# Antibody mutations against a DinB-like protein

The target is a DinB-like domain-containing protein from Pirellulaceae.

Target sequence: MNELLRTIEAYAKGPDRLESAVAGLAREQRHAKPGPGDWSIHEVVVHLADSDSVSIERMKRIAAMEEPKLLDYDETAFIRELKPELQTIEDALLLFRVNRRQWSRVLRTLPESIFDRVGHHSVSGPVSLRQMIPLYIEHLEGHLAFIRQKRERLMCPLETEQ

Starting antibody Fv, numbered sequentially along each chain: VH: EVQLVESGGGLVQPGGSLRLSCAASGFTLEDYLIHWVRQAPGKGLEWVASIRASVDLTYYADSVKGRFTISADTSKNTAYLQMNSLRAEDTAVYYCARGKFGHSFFSFFSFEYWGQGTLVTVSS VL: DIQMTQSPSSLSASVGDRVTITCRASQSVEGALAWYQQKPGKAPKLLIYSVSKLASGVPSRFSGSRSGTDFTLTISSLQPEDFATYYCQQFNLYSFTYTFGQGTKVEIK

The two are predicted to dock like this:
Amino acid sequence: MNELLRTIEAYAKGPDRLESAVAGLAREQRHAKPGPGDWSIHEVVVHLADSDSVSIERMKRIAAMEEPKLLDYDETAFIRELKPELQTIEDALLLFRVNRRQWSRVLRTLPESIFDRVGHHSVSGPVSLRQMIPLYIEHLEGHLAFIRQKRERLMCPLETEQ
Amino acid sequence: EVQLVESGGGLVQPGGSLRLSCAASGFTLEDYLIHWVRQAPGKGLEWVASIRASVDLTYYADSVKGRFTISADTSKNTAYLQMNSLRAEDTAVYYCARGKFGHSFFSFFSFEYWGQGTLVTVSS
Amino acid sequence: DIQMTQSPSSLSASVGDRVTITCRASQSVEGALAWYQQKPGKAPKLLIYSVSKLASGVPSRFSGSRSGTDFTLTISSLQPEDFATYYCQQFNLYSFTYTFGQGTKVEIK
């Protein structure tokens, strides 16, 4: 229980961490592409909002349904085909924040046994709710490291936090 | 230049304790998963523990849960493995490793850079 | 946990031979499988990540593939420097744990 609640709180802090990582960037810096096939910071933030929306829907199915089917999605196709330049960073950040805030509120109240419930992913097979929370913490943290490295190449590093 | 340097290995009696250090340079330790992987003499590789220091999340192999604690001091760019209640089967070379960087999700869960290892011997 | 069974445990091959090493997972895994090379007295080196992607600086004679729960490392034309032990490693998304195969020793002969 204590470790699960620590994990949920780390998940819930994600929005603040994302907003801090992109703070102070000009539009040109957010849209810069560092190389062929690489996403801009803007595209990473849109991707994070998309991924979070998909993951929360999956987690809700696992928590509320009996062994639900969970569909795969093509994250690269979403960025390539769905006009990320029309999806503002402000709305993407807001989606990410509201989704995590609301879902974390629910997660804190669920009985621990619910976290052992399983859904059936079309590619990965069975996944539990307990597993998905740290998975999406790591997903965010990996992209934050990527954003920080892009800022270094743009010569706009974050100031030391504290 | 990415480097990981382990230290703190040595000879210890069963039931004893030892603390390993992994000093990182060439990258910010807080940005990556940091792992301990061990290899008993003449044996294969065994994952031991991992930390994501930015959010203080830790993960352990069943064989070490309750006895080992992974931690990090981000101000020193260093990870640690506190090993308590040591057993003969904990005898191994202990490697520190860094998770891979990239935007491919599954790349985060591979061990891209490794230290030279430090030997821990548990015998009476 | 997911168990990884490597085969063969060892093999001997001549320079220029095609070498194939297999890891079988005890249950379905996601695409988070990696291959490592380890030479005597040295730390492991990442060869392949995400089933089939070459790590930086790894020669193109190395390749990875998957069929169901069977994962394969192939060395298309064995070179003298490829004498080593090879390990597969999976990440278990369910338990957030890592498991290595037992290793395959490749001897140049």

Every structure and outcome here is a computer prediction, not a laboratory measurement.

## Step 1: glycine in place of heavy-chain Leu57

Leu57, in CDR-H2, rests against the target's Ile137. With glycine there, the modelled interaction gets weaker, and the antibody has no reliably predicted position on the target. Removing the side chain probably forfeits a useful hydrophobic contact.

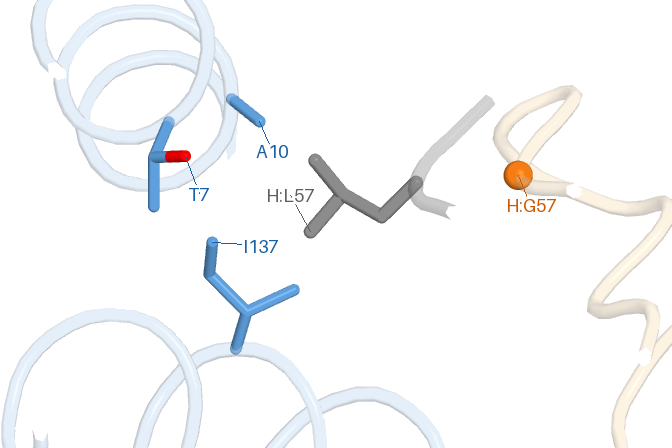
Heavy-chain Leu57 to glycine near target Thr7, Ala10 and Ile137, with the old side chain gray, the new residue orange and the target blue. Dashes in these pictures mark polar contacts in a single prediction; the text counts only contacts that most of the models share.

## Step 2: phenylalanine in place of light-chain Leu33

This CDR-L1 leucine makes no consistent contact with the target. The mutant is predicted to bind much more tightly and becomes the parent. Phenylalanine makes no consistent contact either, although heavy-chain Asp31 now packs against the target's Arg148. The contacts do not explain so large a gain; an indirect effect on loop shape is possible.

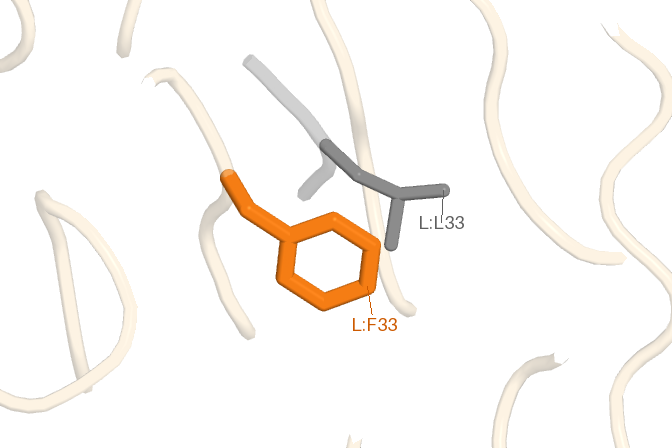
Light-chain Leu33 to phenylalanine, with no target residue close enough to draw.

## Step 3: asparagine in place of heavy-chain Leu33

The heavy chain's own Leu33, in CDR-H1, lies against the target's Glu138. The modelled interaction becomes far weaker with asparagine. The new amide hydrogen-bonds to Glu138, but heavy-chain Tyr59 loses both its hydrogen bond and its packing with that glutamate, and heavy-chain Tyr32 leaves target Ala145. The added polar contact seems to disturb more than it supplies.

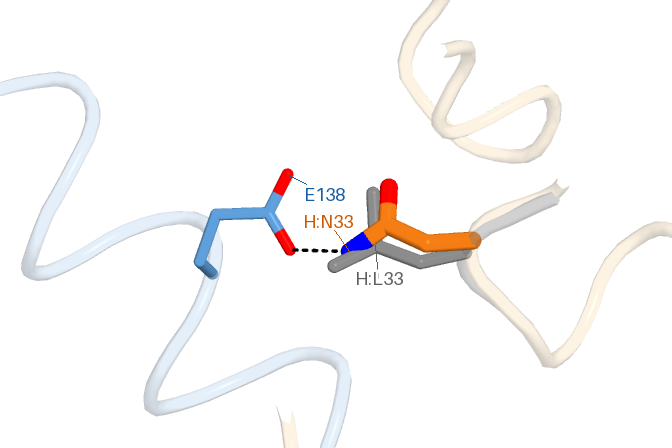
Heavy-chain Leu33 to asparagine, beside target Glu138.

## Step 4: tyrosine in place of light-chain Phe96

Phe96 of CDR-L3 touches the target's Pro134, Leu135 and Glu138. Adding a hydroxyl gives a design predicted to bind much more weakly, with no dependable arrangement of the complex. The site may lack room for the extra group or a partner to hydrogen-bond with it.

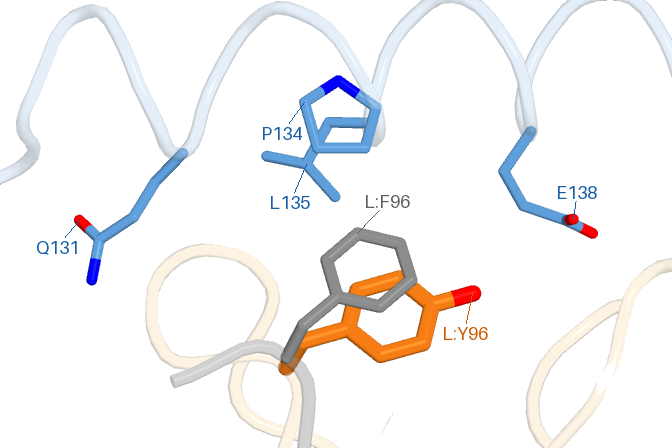
Light-chain Phe96 to tyrosine, with target Gln131, Pro134, Leu135 and Glu138.

## Step 5: alanine in place of heavy-chain Leu57

Leu57 still contacts the target's Ile137 in the parent. Alanine weakens the modelled interaction sharply and, like glycine, leaves the binding position uncertain. Together the two mutations suggest that this position needs a hydrophobic side chain long enough to reach the target helix.

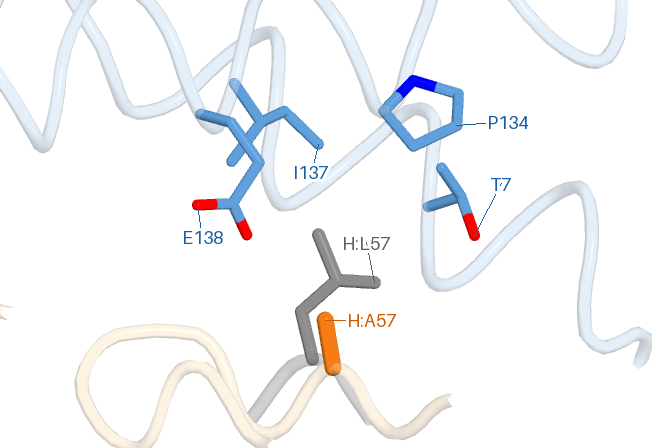
Heavy-chain Leu57 to alanine, near target Thr7, Pro134, Ile137 and Glu138.

## Step 6: alanine in place of heavy-chain Arg52

Arg52, in CDR-H2, lies along the target's Glu138 and Glu141 and forms a salt bridge with Glu138. Predicted binding is far weaker after the mutation, and no trustworthy complex emerges. Alanine offers neither the positive charge nor the reach that presumably suits this acidic patch.

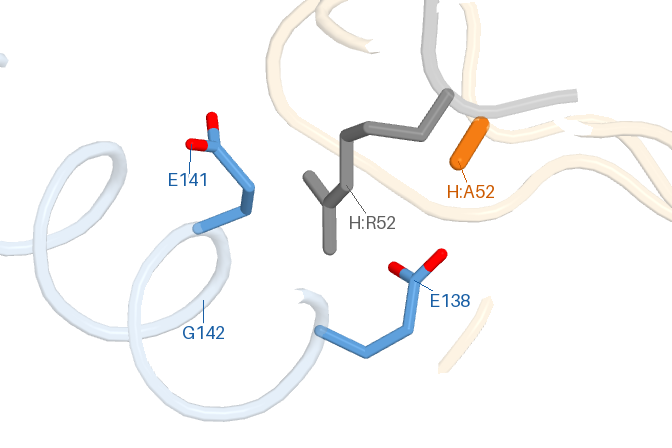
Heavy-chain Arg52 to alanine, facing target Glu138, Glu141 and Gly142.

## Step 7: leucine in place of heavy-chain Phe108

The ring of Phe108, in CDR-H3, covers the target's His139, Gly142 and His143. The leucine variant is predicted to bind more weakly. Of those three contacts it keeps only His139, and heavy-chain Tyr59 stops packing against target Glu138, despite some gains elsewhere. Glycine leaves a helix surface exposed, and a flat ring probably covers it better than a branched chain.

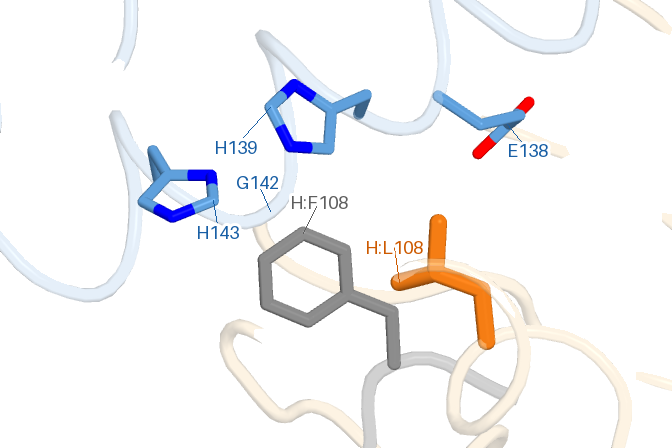
Heavy-chain Phe108 to leucine, with target Glu138, His139, Gly142 and His143.

## Step 8: isoleucine in place of heavy-chain Val55

Val55 of CDR-H2 sits against the target's Glu141. With just one more carbon, the modelled interaction gets much weaker, and the antibody cannot be placed with confidence. A tight fit is a plausible reason, though there are no reliable contacts to confirm it.

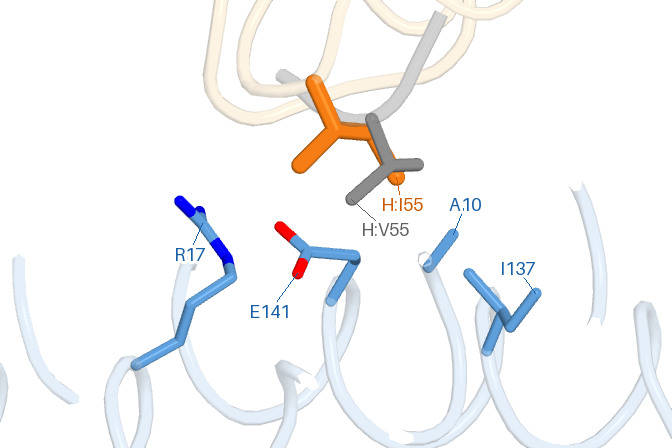
Heavy-chain Val55 to isoleucine, near target Ala10, Arg17, Ile137 and Glu141.

## Step 9: tyrosine in place of heavy-chain Phe108

The parent's Phe108 spans target His139, Gly142 and His143. Tyrosine, too, is predicted to bind more weakly. It packs against target Glu138, His139 and Gly142, and hydrogen-bonds to His143 and the backbone of His139. Those bonds may not repay the cost of taking a hydroxyl out of water and shifting the ring's contacts.

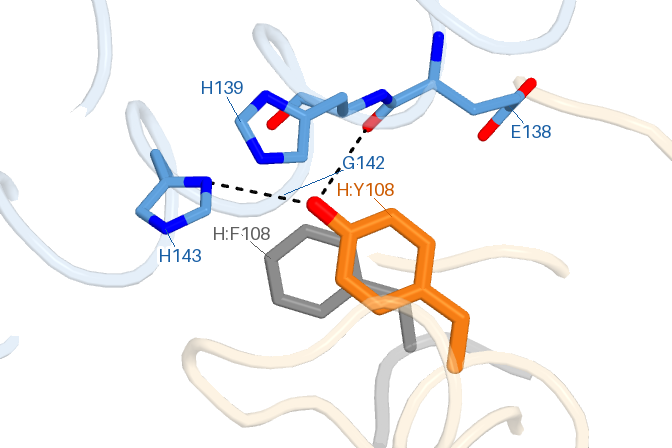
Heavy-chain Phe108 to tyrosine, with target Glu138, His139, Gly142 and His143.

## Step 10: leucine in place of heavy-chain Asp31

Asp31, in CDR-H1, packs against the target's Arg148 and forms a salt bridge with it. Leucine leaves the modelled interaction essentially unchanged, and the parent is retained. The packing survives without the charge pair, which suggests that the salt bridge is replaceable. Meanwhile, light-chain Glu30 and Tyr94 gain contacts and light-chain Phe96 loses some.

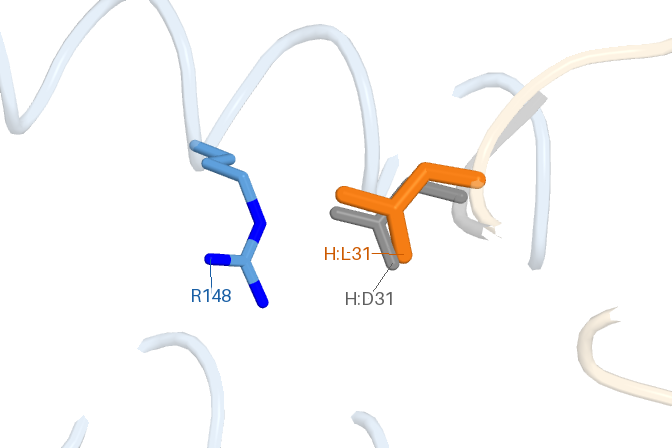
Heavy-chain Asp31 to leucine, beside target Arg148.

## Step 11: leucine in place of heavy-chain Phe109

Phe109, in CDR-H3, contacts the target's Glu138. This mutant is predicted to bind far more weakly, and its placement on the target is unresolved. One lost contact hardly explains that, so the ring may also support the loop's shape.

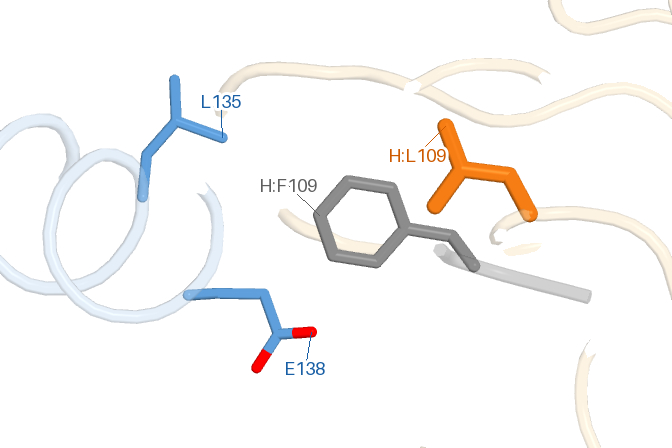
Heavy-chain Phe109 to leucine, near target Leu135 and Glu138.

## Step 12: alanine in place of light-chain Ser95

Ser95 of CDR-L3 only grazes the target's Gln131. Predicted binding holds about level, so the parent stays. Alanine makes the same marginal contact, and the hydroxyl appears to matter little. Neighbouring light-chain Phe96 loses target Pro134 and Leu135 without evident cost.

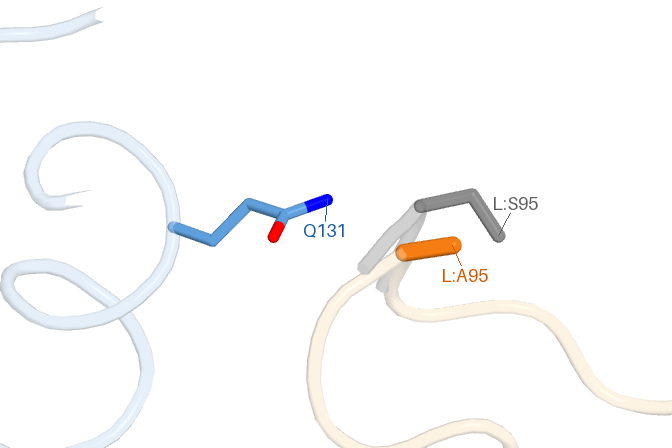
Light-chain Ser95 to alanine, beside target Gln131.

## Step 13: tyrosine in place of heavy-chain Asp31

Asp31 still has its packing and salt bridge with the target's Arg148. With tyrosine, the modelled interaction gets stronger, and this design becomes the parent. Tyr31 packs against Arg148, where an aromatic face may suit the flat, positive guanidinium group better than leucine does. Across the interface, light-chain Glu30 gains target Val123 and light-chain Tyr94 gains target Met132, while light-chain Phe96 releases target Pro134 and Leu135.

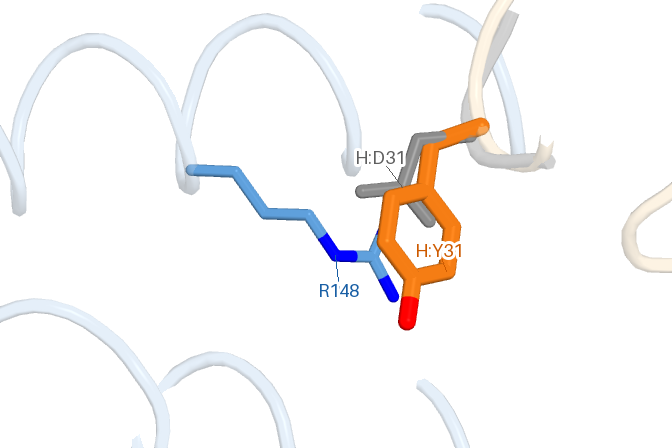
Heavy-chain Asp31 to tyrosine, beside target Arg148.

## Step 14: tryptophan in place of light-chain Leu93

Leu93, in CDR-L3, meets the target's Leu135. The tryptophan design is predicted to bind more weakly. Its larger ring touches both Leu135 and Tyr136 on the target, but light-chain Tyr94 loses target Met132. The extra bulk may unsettle its neighbour.

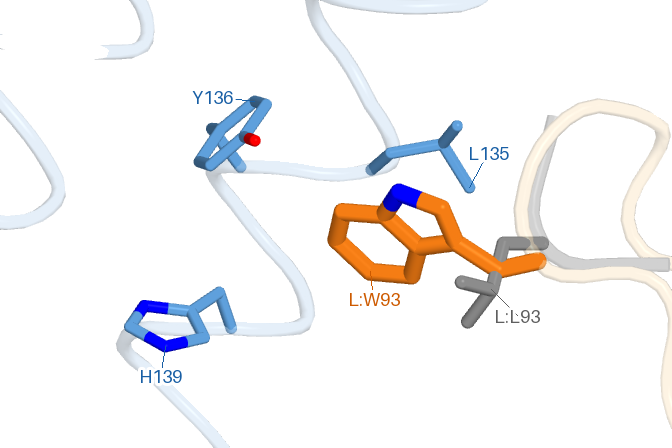
Light-chain Leu93 to tryptophan, with target Leu135, Tyr136 and His139.

## Step 15: leucine in place of heavy-chain Ser54

Ser54 of CDR-H2 hydrogen-bonds to the target's Glu141. Leucine makes the modelled interaction much weaker. It cannot form that bond and leans on target Arg17 instead. Although heavy-chain Asp56 gains a salt bridge with target Arg6, light-chain Tyr94 loses target Met132 and Leu135. A small hydrogen-bond donor seems better suited to this charged spot.

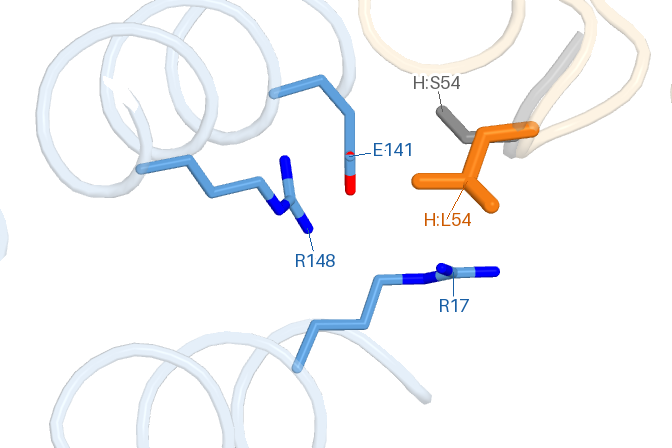
Heavy-chain Ser54 to leucine, among target Arg17, Glu141 and Arg148.

## Step 16: valine in place of heavy-chain Phe101

Phe101, in CDR-H3, packs against the target's Ala145, Phe146 and Gln149. The valine mutant is predicted to bind more tightly and takes over as the parent. It keeps all three contacts, while heavy-chain His103 loses a hydrogen bond to the backbone of target Gly37. The smaller side chain may fit with less strain, but the contacts alone do not account for the gain.

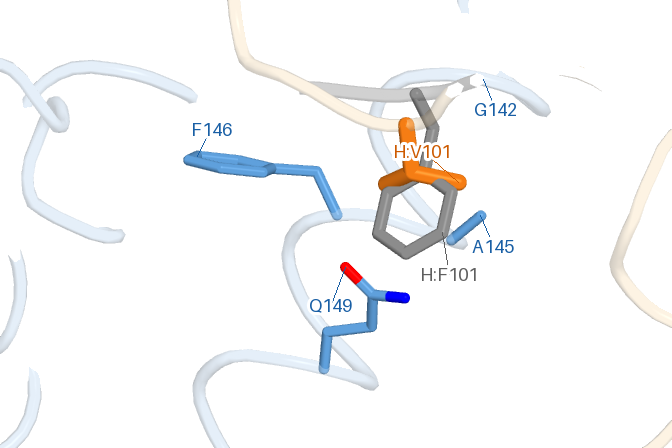
Heavy-chain Phe101 to valine, with target Gly142, Ala145, Phe146 and Gln149.

## Step 17: arginine in place of heavy-chain Phe108

Phe108 again starts out against target His139, Gly142 and His143. With arginine, the modelled interaction gets weaker. The new side chain packs against Gly142 and His143 and hydrogen-bonds to His143 and the His139 backbone, yet heavy-chain Arg52 and Tyr59 lose contacts with target Glu138. As with tyrosine, added hydrogen bonds appear a poor exchange for a plain nonpolar ring.

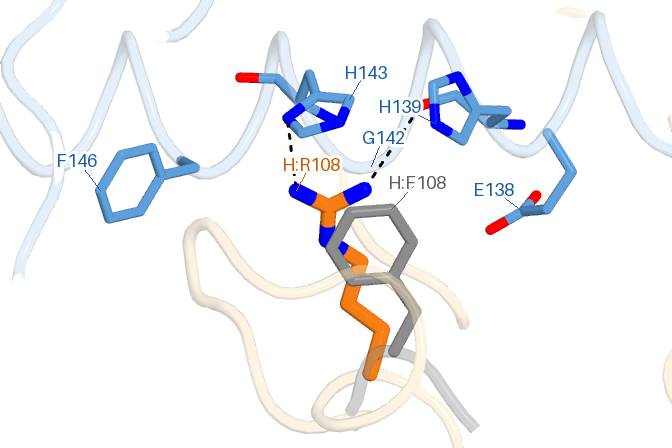
Heavy-chain Phe108 to arginine, with target Glu138, His139, Gly142, His143 and Phe146.

## The resulting design

The best design carries phenylalanine in place of light-chain Leu33, tyrosine in place of heavy-chain Asp31 and valine in place of heavy-chain Phe101. It is predicted to bind much more tightly than the starting antibody, with a confidently modelled interface.

Final sequence: VH: EVQLVESGGGLVQPGGSLRLSCAASGFTLEYYLIHWVRQAPGKGLEWVASIRASVDLTYYADSVKGRFTISADTSKNTAYLQMNSLRAEDTAVYYCARGKVGHSFFSFFSFEYWGQGTLVTVSS VL: DIQMTQSPSSLSASVGDRVTITCRASQSVEGAFAWYQQKPGKAPKLLIYSVSKLASGVPSRFSGSRSGTDFTLTISSLQPEDFATYYCQQFNLYSFTYTFGQGTKVEIK

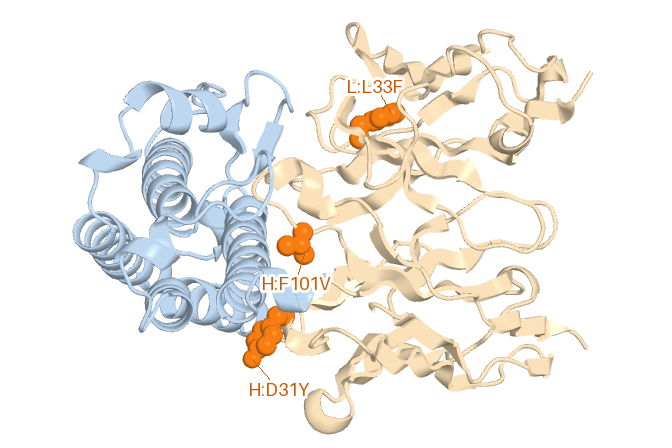
The final complex, with the target pale blue, the antibody pale orange and the mutated side chains as orange spheres.

## What the target wants from a binder

The interface centres on the target's helical stretch from Gln131 to Gln149. Around its Glu138 and Glu141, the predictions favor a positively charged arginine at heavy-chain 52 and a small hydrogen-bond donor at 54, with heavy-chain Tyr59 also bonding to Glu138. Near target Ile137, they favor heavy-chain leucine at 57 and a compact valine at 55.

Phenylalanine is preferred at heavy-chain 108, over target Gly142 and its flanking histidines, and also at heavy-chain 109 and light-chain 96. Farther along, the predictions favor an aromatic ring at heavy-chain 31 against target Arg148, and a small hydrophobic side chain at heavy-chain 101 against target Ala145 and Phe146. Light-chain Leu93 and Tyr94 cover target Leu135, and phenylalanine at light-chain 33 helps without a direct contact.

The predictions disfavor shortening heavy-chain Arg52 or Leu57, enlarging heavy-chain Ser54, heavy-chain Val55 or light-chain Leu93, and adding polar groups at heavy-chain 33 and 108 or light-chain 96, even where a new hydrogen bond forms.